# Designing a nanobody against arsenate reductase

The nanobody covers a polar surface of this gammaproteobacterial arsenate reductase, where a loop runs into a short helix beside a cysteine-bearing segment. All structures and binding outcomes here come from computer prediction, not experiment.

Target: MITLYGIPNCDTVKRARQRLDAGNIQYRFHDFRRDGLEPALAQHWLQQLGADTVLNRRGTSWRALPDADKTDLDTARASALIVAHPSIVKRPVFDRDGALRVGFAKGEEDAVLAWLKG

Starting nanobody: QVQLVESGGGLVQAGGSLRLSCAASGRTVSTDNMAWFRQAPGKEREFVAAVLKDGRLGYADSVKGRFTISRDNAKNTVFLQMNSLKPEDTAVYYCAAENKYYYSDDEEETYYWGQGTQVTVSS

Predicted complex (target, then binder):
Amino acid sequence: MITLYGIPNCDTVKRARQRLDAGNIQYRFHDFRRDGLEPALAQHWLQQLGADTVLNRRGTSWRALPDADKTDLDTARASALIVAHPSIVKRPVFDRDGALRVGFAKGEEDAVLAWLKG
Amino acid sequence: QVQLVESGGGLVQAGGSLRLSCAASGRTVSTDNMAWFRQAPGKEREFVAAVLKDGRLGYADSVKGRFTISRDNAKNTVFLQMNSLKPEDTAVYYCAAENKYYYSDDEEETYYWGQGTQVTVSS
Repeated sequence: MITLYGIPNCDTVKRARQRLDAGNIQYRFHDFRRDGLEPALAQHWLQQLGADTVLNRRGTSWRALPDADKTDLDTARASALIVAHPSIVKRPVFDRDGALRVGFAKGEEDAVLAWLKG
Repeated sequence: QVQLVESGGGLVQAGGSLRLSCAASGRTVSTDNMAWFRQAPGKEREFVAAVLKDGRLGYADSVKGRFTISRDNAKNTVFLQMNSLKPEDTAVYYCAAENKYYYSDDEEETYYWGQGTQVTVSS
């Protein structure tokens, strides 16, 4: 089972979905702005990928967080931040049977598609 | 079609104040996350302040308490009020609109950028 996590009106997420559809790759889409992210899932992503890979520190959503919330982050605190503010997560995130991959940059699209096909 | 035009830069003495403006066309500041960045010669562009569409504010540590970002939806304009200016605030200041629909590891592609306005703070 492939799950694509993202925000449906994000251009990069739209491009990923178009490419997966064109390649007949079956997947479930999870809209994490509408439906959120479960704490256990956020913790799993942080443990498997690390905070630097999961968190979008360049966006305004991160920069608007209070400094106290961003200081001395461990996995539990970072997970709580993600649950409260899903917009601070990089997108898309691909889950292929528990294996995780983040992003769909233009130079990486073919590699991601090959990875999704196994 | 989206344009961001900064104004209000100039030369000011240390301890002085300056107010930067960013006029937007082709987009509405009330529906976008807006930010100011700055770049001193020979340095990387750095974040200064942000105002999110939901009203949340963010500031770099180096400017907290001295700078205030705001927006005026009627004028479709974002402002940066800079008080207690220091020589280290000397930089080109850029207005930026967050590309909320595009993910990139490159900060240049995360934002749509204005052309910049020079702020020079003399000691």

Numbering is sequential along each chain, without antibody-specific conventions. Initially, the binder's Asn33, Ala50, Leu52, Glu98 and Tyr111 surround the target's Thr60. Framework residues Phe37 and Phe47 rest against the target's Arg63, while CDR3 reaches the target's Asp11, Thr12 and Arg91. Every change is to the binder, and each trial builds on the best design so far and is compared with it.

## The patch around the target's Thr60

Trial 1 combines L52R, L57N and E98Y, and is predicted to be very harmful. In CDR2, Leu52 lay against the target's Thr60 and Ala64, while Leu57 only grazed Ala64. In CDR3, Glu98 hydrogen bonded to Thr60's backbone and side chain. The variant has no reliable placement, so crowding by arginine and tyrosine is only a possible explanation.

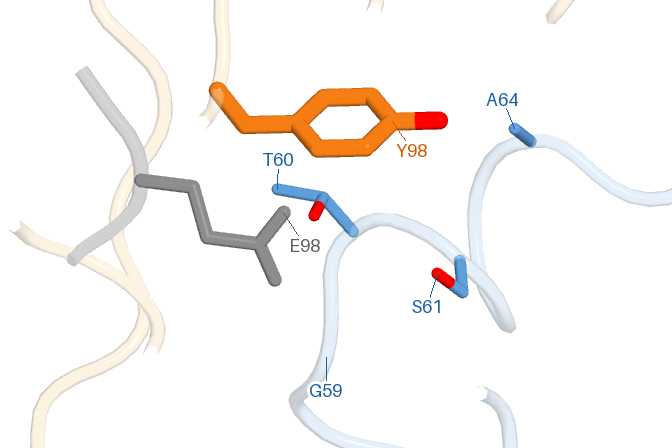
E98Y near the target's Gly59, Thr60 and Ser61, with the old side chain gray, the new one orange and target residues blue. Each close-up shows one of several predicted models, with close polar atoms joined by dashes; the description keeps to bonds found in a majority of the models.

Trial 2 pairs E98I with Y102F, and the prediction is again very harmful. Isoleucine cannot make Glu98's side-chain hydrogen bonds, whereas Tyr102 only brushed the target's Cys10, Asp11, Thr12 and Arg15. That makes position 98 the likelier cause, though the new contacts cannot be trusted.

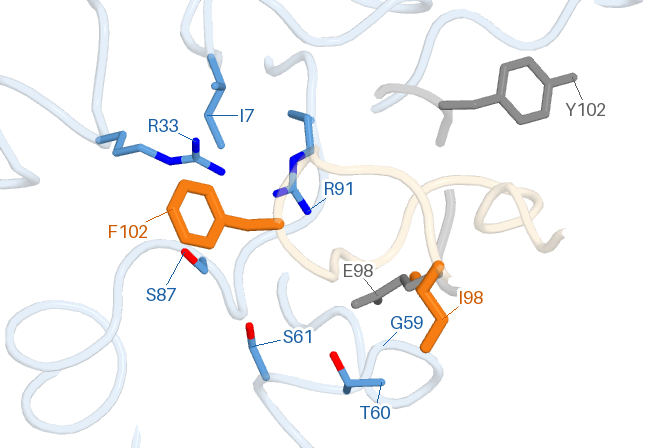
Y102F and E98I, overlaid on the earlier pose, with target residues including Thr60 and Arg91.

In trial 3, N33Y and G58Q are predicted to be strongly harmful. Asn33 in CDR1 hydrogen bonded to the target's Thr60, and the binder's Gly58 sat at the fringe of the target's Arg63 and Ala64. Both replacements add bulk that may not fit, and no dependable pose emerges.

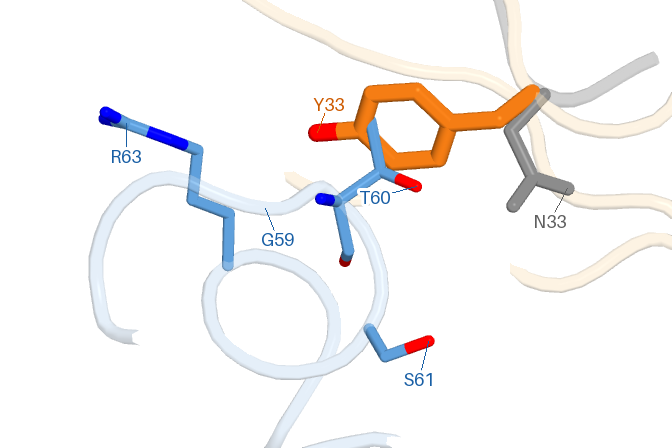
N33Y, overlaid on the earlier pose, near the target's Thr60, Ser61 and Arg63.

Trial 4 brings L52M, G58I and Y111F, a set predicted to be harmful. Phenylalanine lacks the hydroxyl that Tyr111 in CDR3 offered for its hydrogen bond to the target's Arg58 backbone. Methionine and isoleucine also reshape CDR2 beside the target's Ala64. With the placement uncertain, these effects cannot be separated.

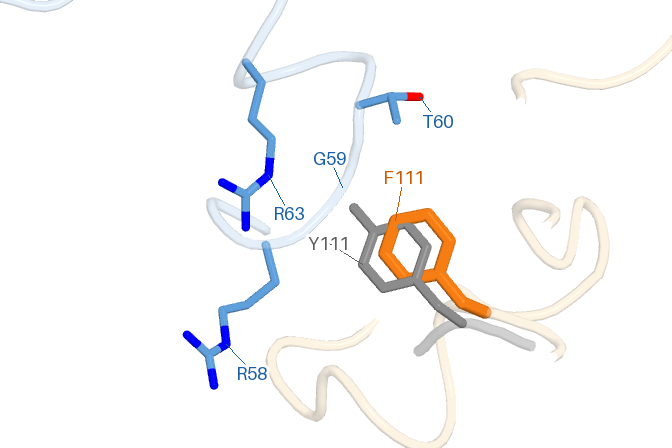
Y111F beside the target's Arg58, Gly59, Thr60 and Arg63.

For trial 5, L57I, E98L and Y101F, the predicted effect is very harmful. Position 57 had little contact, and phenylalanine could in principle keep Tyr101's contact with the target's Asn9 and backbone bond to Asp11. Leucine removes Glu98's carboxylate, the likeliest loss, but again there is no trustworthy pose.

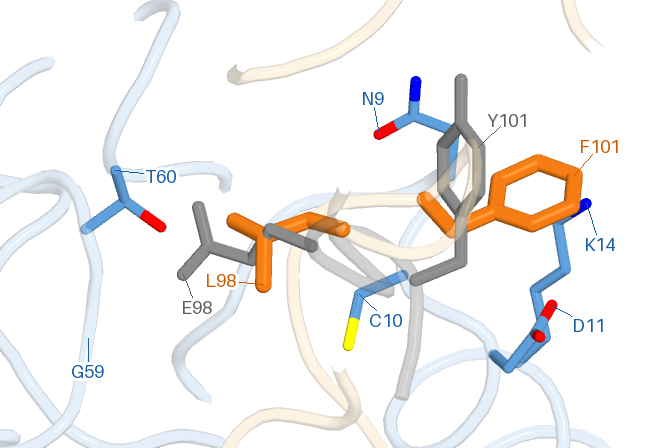
Y101F and E98L with the target's Asn9, Asp11, Gly59 and Thr60.

Trial 6 makes N33D and L57W, which together are predicted to be helpful. Asp33 stays against the target's Thr60 but loses asparagine's hydrogen bond, and Trp57 skims the target's Ala64 just as leucine did. An acid may suit this arginine-rich surface, but the contacts do not explain the gain. Both changes carry forward.

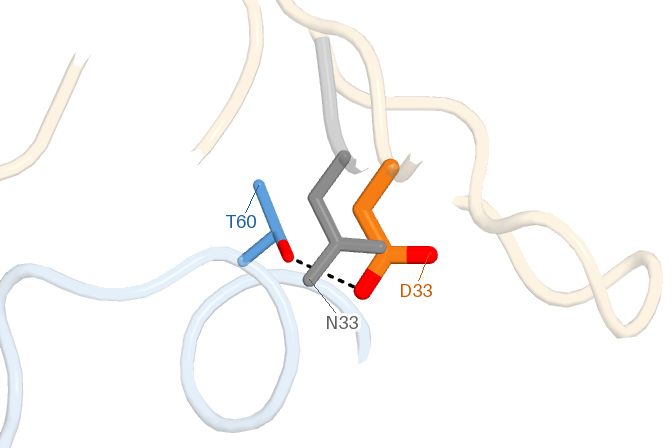
N33D beside the target's Thr60.

Trial 7 tries L52V, E98P and D105N, and is predicted to be harmful. The shorter Val52 reaches the target's Ala64 but no longer Thr60. Pro98 touches Thr60 without hydrogen bonding. Neutral Asn105 keeps the backbone bond to the target's Arg58 but gives up the salt bridge with Lys90. A new contact between the binder's Arg56 and Ala64 apparently cannot compensate.

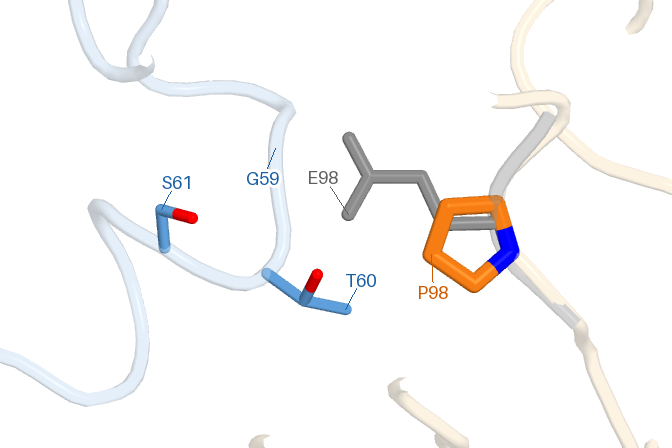
E98P near the target's Gly59, Thr60 and Ser61.

## The CDR loops and the target's Cys10–Arg91 region

In trial 8, K53W in CDR2 and S104R in CDR3 are predicted to be harmful. Neither position holds a steady target contact before or after. The binder's Tyr103 loses its contact with the target's Arg91, hinting at an indirect effect on the loop.

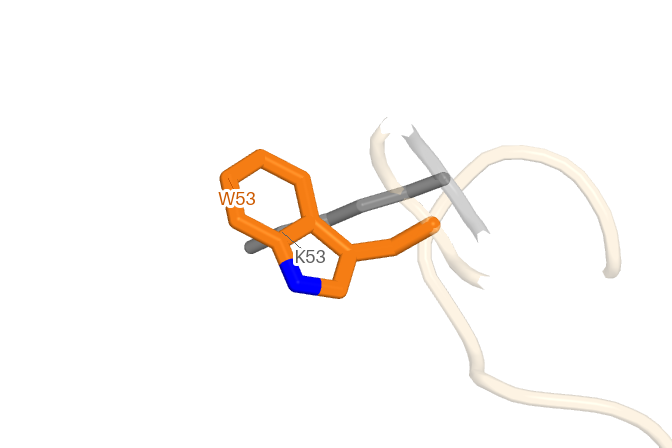
K53W, with no target residue close enough to draw.

Trial 9 combines A35N, Y101S and Y102D, with a harmful predicted result. Asn35 in CDR1 gains a hydrogen bond to the target's Thr60, but Ser101 loses the backbone bond to Asp11, and Asp102 remains marginal. The binder's Tyr103 lets go of the target's Thr12 and Asn56, and Lys53 ends up against the like-charged target Arg33. These costs may outweigh the new bond.

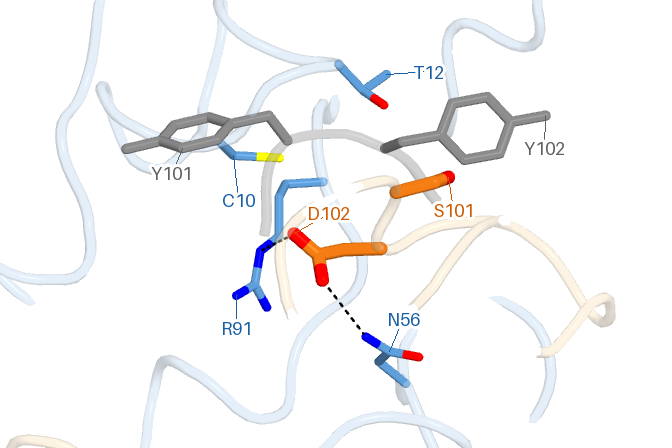
Y102D and Y101S, with the old binder overlaid on the new pose, near the target's Cys10, Thr12, Asn56 and Arg91.

Trial 10, with Y101L, Y103A and D105E, is predicted to be harmful. Leu101 bonds to the backbone of the target's Cys10 instead of Asp11. Tyr103 lay against the target's Asn56, Lys90 and Arg91, a surface alanine is too small to cover, and its backbone bond to Thr12 disappears too. Glu105 keeps its charge yet loses the Lys90 salt bridge, suggesting that side-chain length matters.

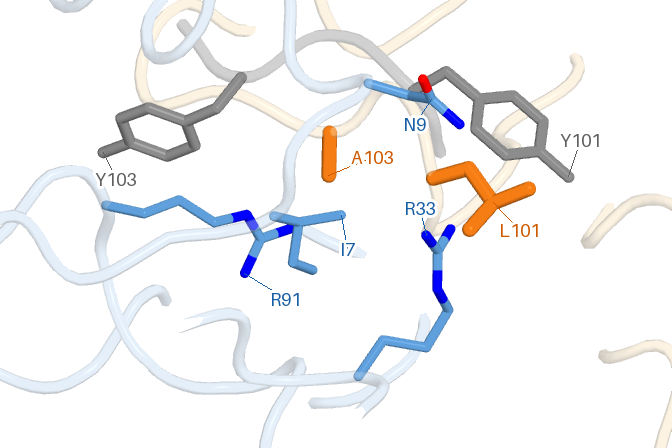
Y103A and Y101L, with the old binder overlaid on the new pose, near the target's Asn9, Arg33 and Arg91.

The prediction for trial 11, L52N, G58K and T110A, is very harmful. Asparagine puts a polar group where Leu52 met the target's Thr60 and Ala64, and lysine may bring positive charge near the target's Arg63. Thr110 had only brushed the target's Arg58. The CDR2 changes look more suspect, although the variant cannot be placed reliably.

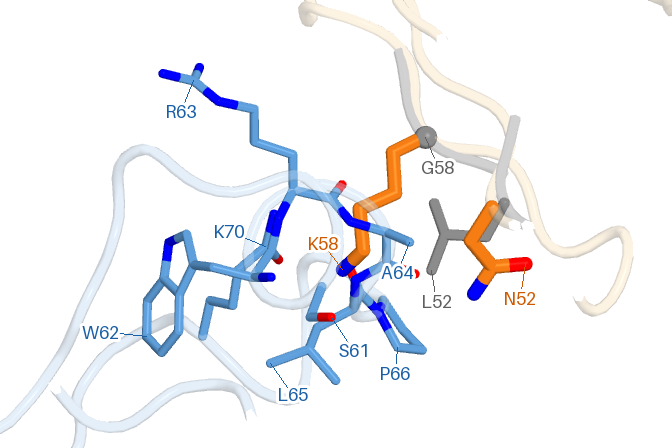
G58K and L52N, overlaid on the earlier pose, near the target's Ser61, Arg63 and Ala64.

Trial 12 pairs E98Q with Y103D and is predicted to be harmful. Gln98 preserves the hydrogen bonds to the target's Thr60 but drops the charge and the Gly59 contact. Asp103 bonds to the target's Asn56 and the backbone of Arg91, while losing tyrosine's contacts with Thr12 and Lys90. Either the missing charge or the missing ring could be responsible.

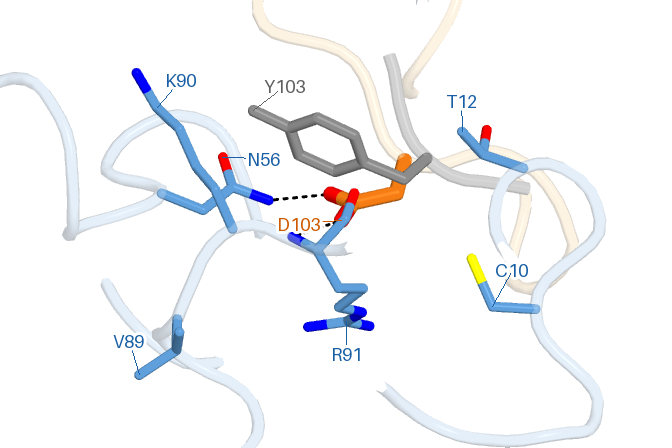
Y103D among the target's Thr12, Asn56, Lys90 and Arg91.

## The target's Arg58 and the edges of the site

Trial 13 combines K53W, K100D and T110F, and is predicted to be helpful. The pose shifts, and Trp53 now lies against the target's Arg33 and hydrogen bonds to Ser87. Asp100, replacing a lysine with little contact, meets the target's Cys10 and bonds through its backbone to Thr12, despite like-charged Asp11 nearby. Phe110 covers the target's Arg58 and Gly59. Aromatic rings often sit well against arginine, which may contribute here.

The binder's Asp33 also gains a hydrogen bond to the target's Ser61, while Lys64 loses its salt bridge with the target's Asp67. All three changes are kept. K53W made no contact in trial 8, so its role seems to depend on the pose.

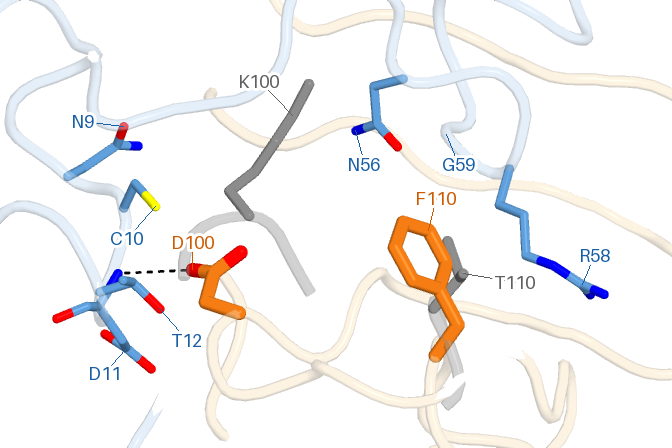
K100D and T110F, with the old binder overlaid on the new pose, near the target's Cys10, Asp11, Thr12, Arg58 and Gly59.

In trial 14, W57Y and Y111W are predicted to be harmful. Position 57 still only grazes the target's Ala64. Tyr111 was hydrogen bonding to the target's Arg63 and the backbone of Arg58 and Thr60, whereas tryptophan merely leans on Thr60. Together with trial 4, this suggests the hydroxyl matters, even though Asp33 gains a bond to Thr60.

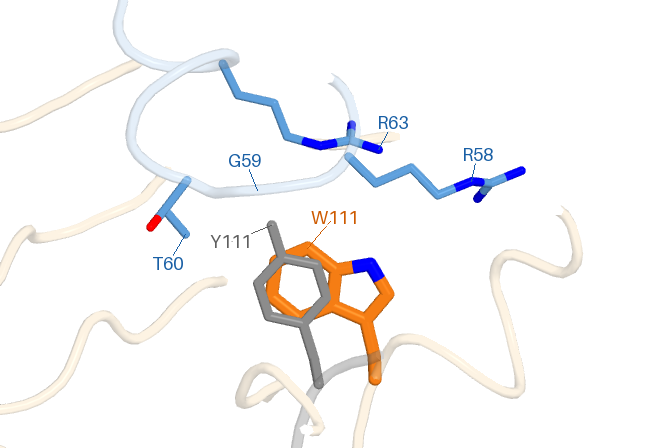
Y111W beside the target's Arg58, Thr60 and Arg63.

Trial 15 makes R27S, Y102K and F110M, also predicted to be harmful. Ser27 in CDR1 loses arginine's salt bridge with the target's Asp11, and Lys102 only just reaches the like-charged target Lys90. Met110 keeps contact with the target's Arg58 but not Gly59, perhaps for want of a flat ring. New bonds elsewhere, including Glu98 to the target's Asn56, seem insufficient.

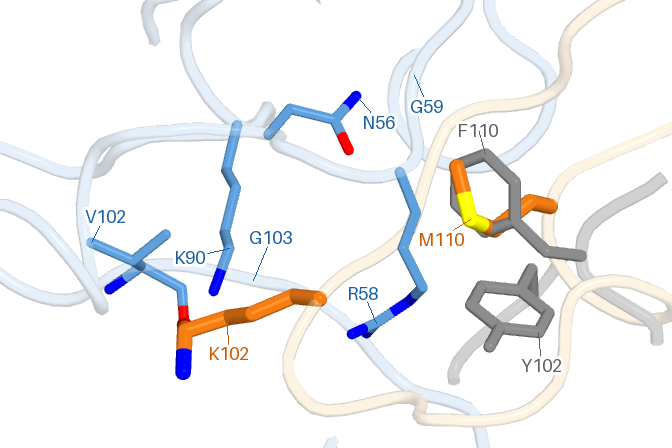
F110M and Y102K with the target's Arg58, Gly59 and Lys90.

Trial 16 introduces T31S, D54N and S104R, a combination predicted to be helpful. Ser31 loses a backbone bond to the target's Arg33, and position 54 stays out of contact. Arg104, unlike serine, forms a salt bridge with the target's Glu108, and its backbone takes over Asp105's bond to Arg58. Tyr101 gains contacts with the target's Thr12 and Glu109, and Tyr102 bonds to the backbone of the target's Lys106. S104R found no partner in trial 8, so the shifted pose probably brings Glu108 within reach. All three changes are kept.

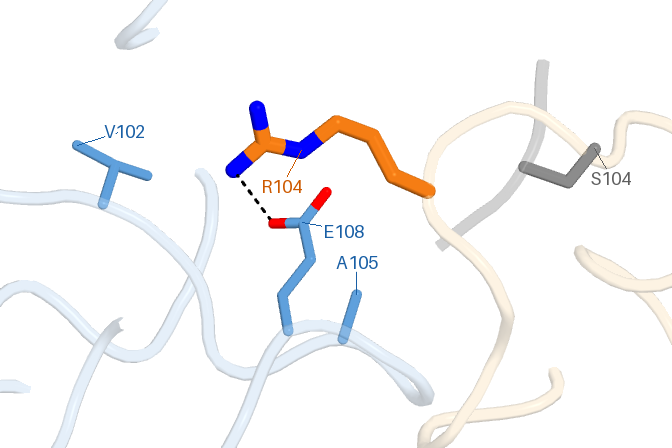
S104R, with the old binder overlaid on the new pose, near the target's Val102, Ala105 and Glu108.

## The whole interface

The best design overall comes from trial 16 and carries T31S, N33D, K53W, D54N, L57W, K100D, S104R and T110F. It is predicted to be far better than the start, with moderate confidence in the modelled interface.

Final nanobody: QVQLVESGGGLVQAGGSLRLSCAASGRTVSSDDMAWFRQAPGKEREFVAAVLWNGRWGYADSVKGRFTISRDNAKNTVFLQMNSLKPEDTAVYYCAAENDYYYRDDEEEFYYWGQGTQVTVSS

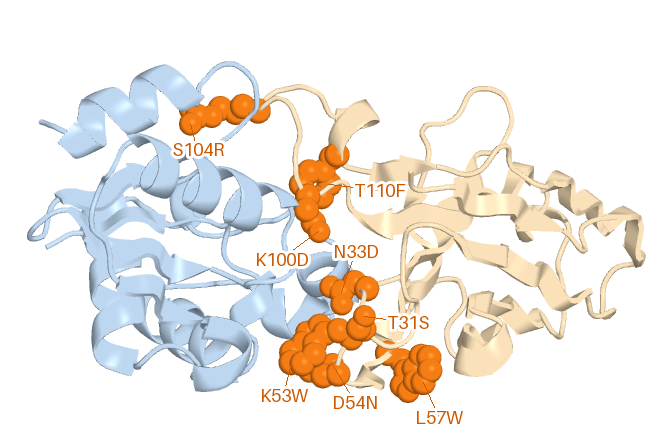
The final complex, with the target pale blue, the binder pale orange and changed side chains as orange spheres.

## What this target wants from a binder

Since no change is tested alone, these preferences are inferences. Around the target's Arg58–Ala64 stretch, the predictions favor Glu98 and Tyr111 for hydrogen bonding, Leu52 for nonpolar contact and a compact Asp33 beside Thr60 and Ser61. The binder's Phe37 and Phe47, never varied, rest against Arg63.

Farther out, they favor aromatic Trp53 and Phe110 against the target's Arg33 and Arg58, Asp100 beside Cys10 and Thr12, and tyrosines at 101–103 along the target's Thr12 and Lys106. Arg104 is favored when the pose lets it reach the target's Glu108.

The predictions argue against replacing Glu98 or Leu52, enlarging the binder's Gly58, removing Tyr111's hydroxyl or shrinking the CDR3 tyrosines.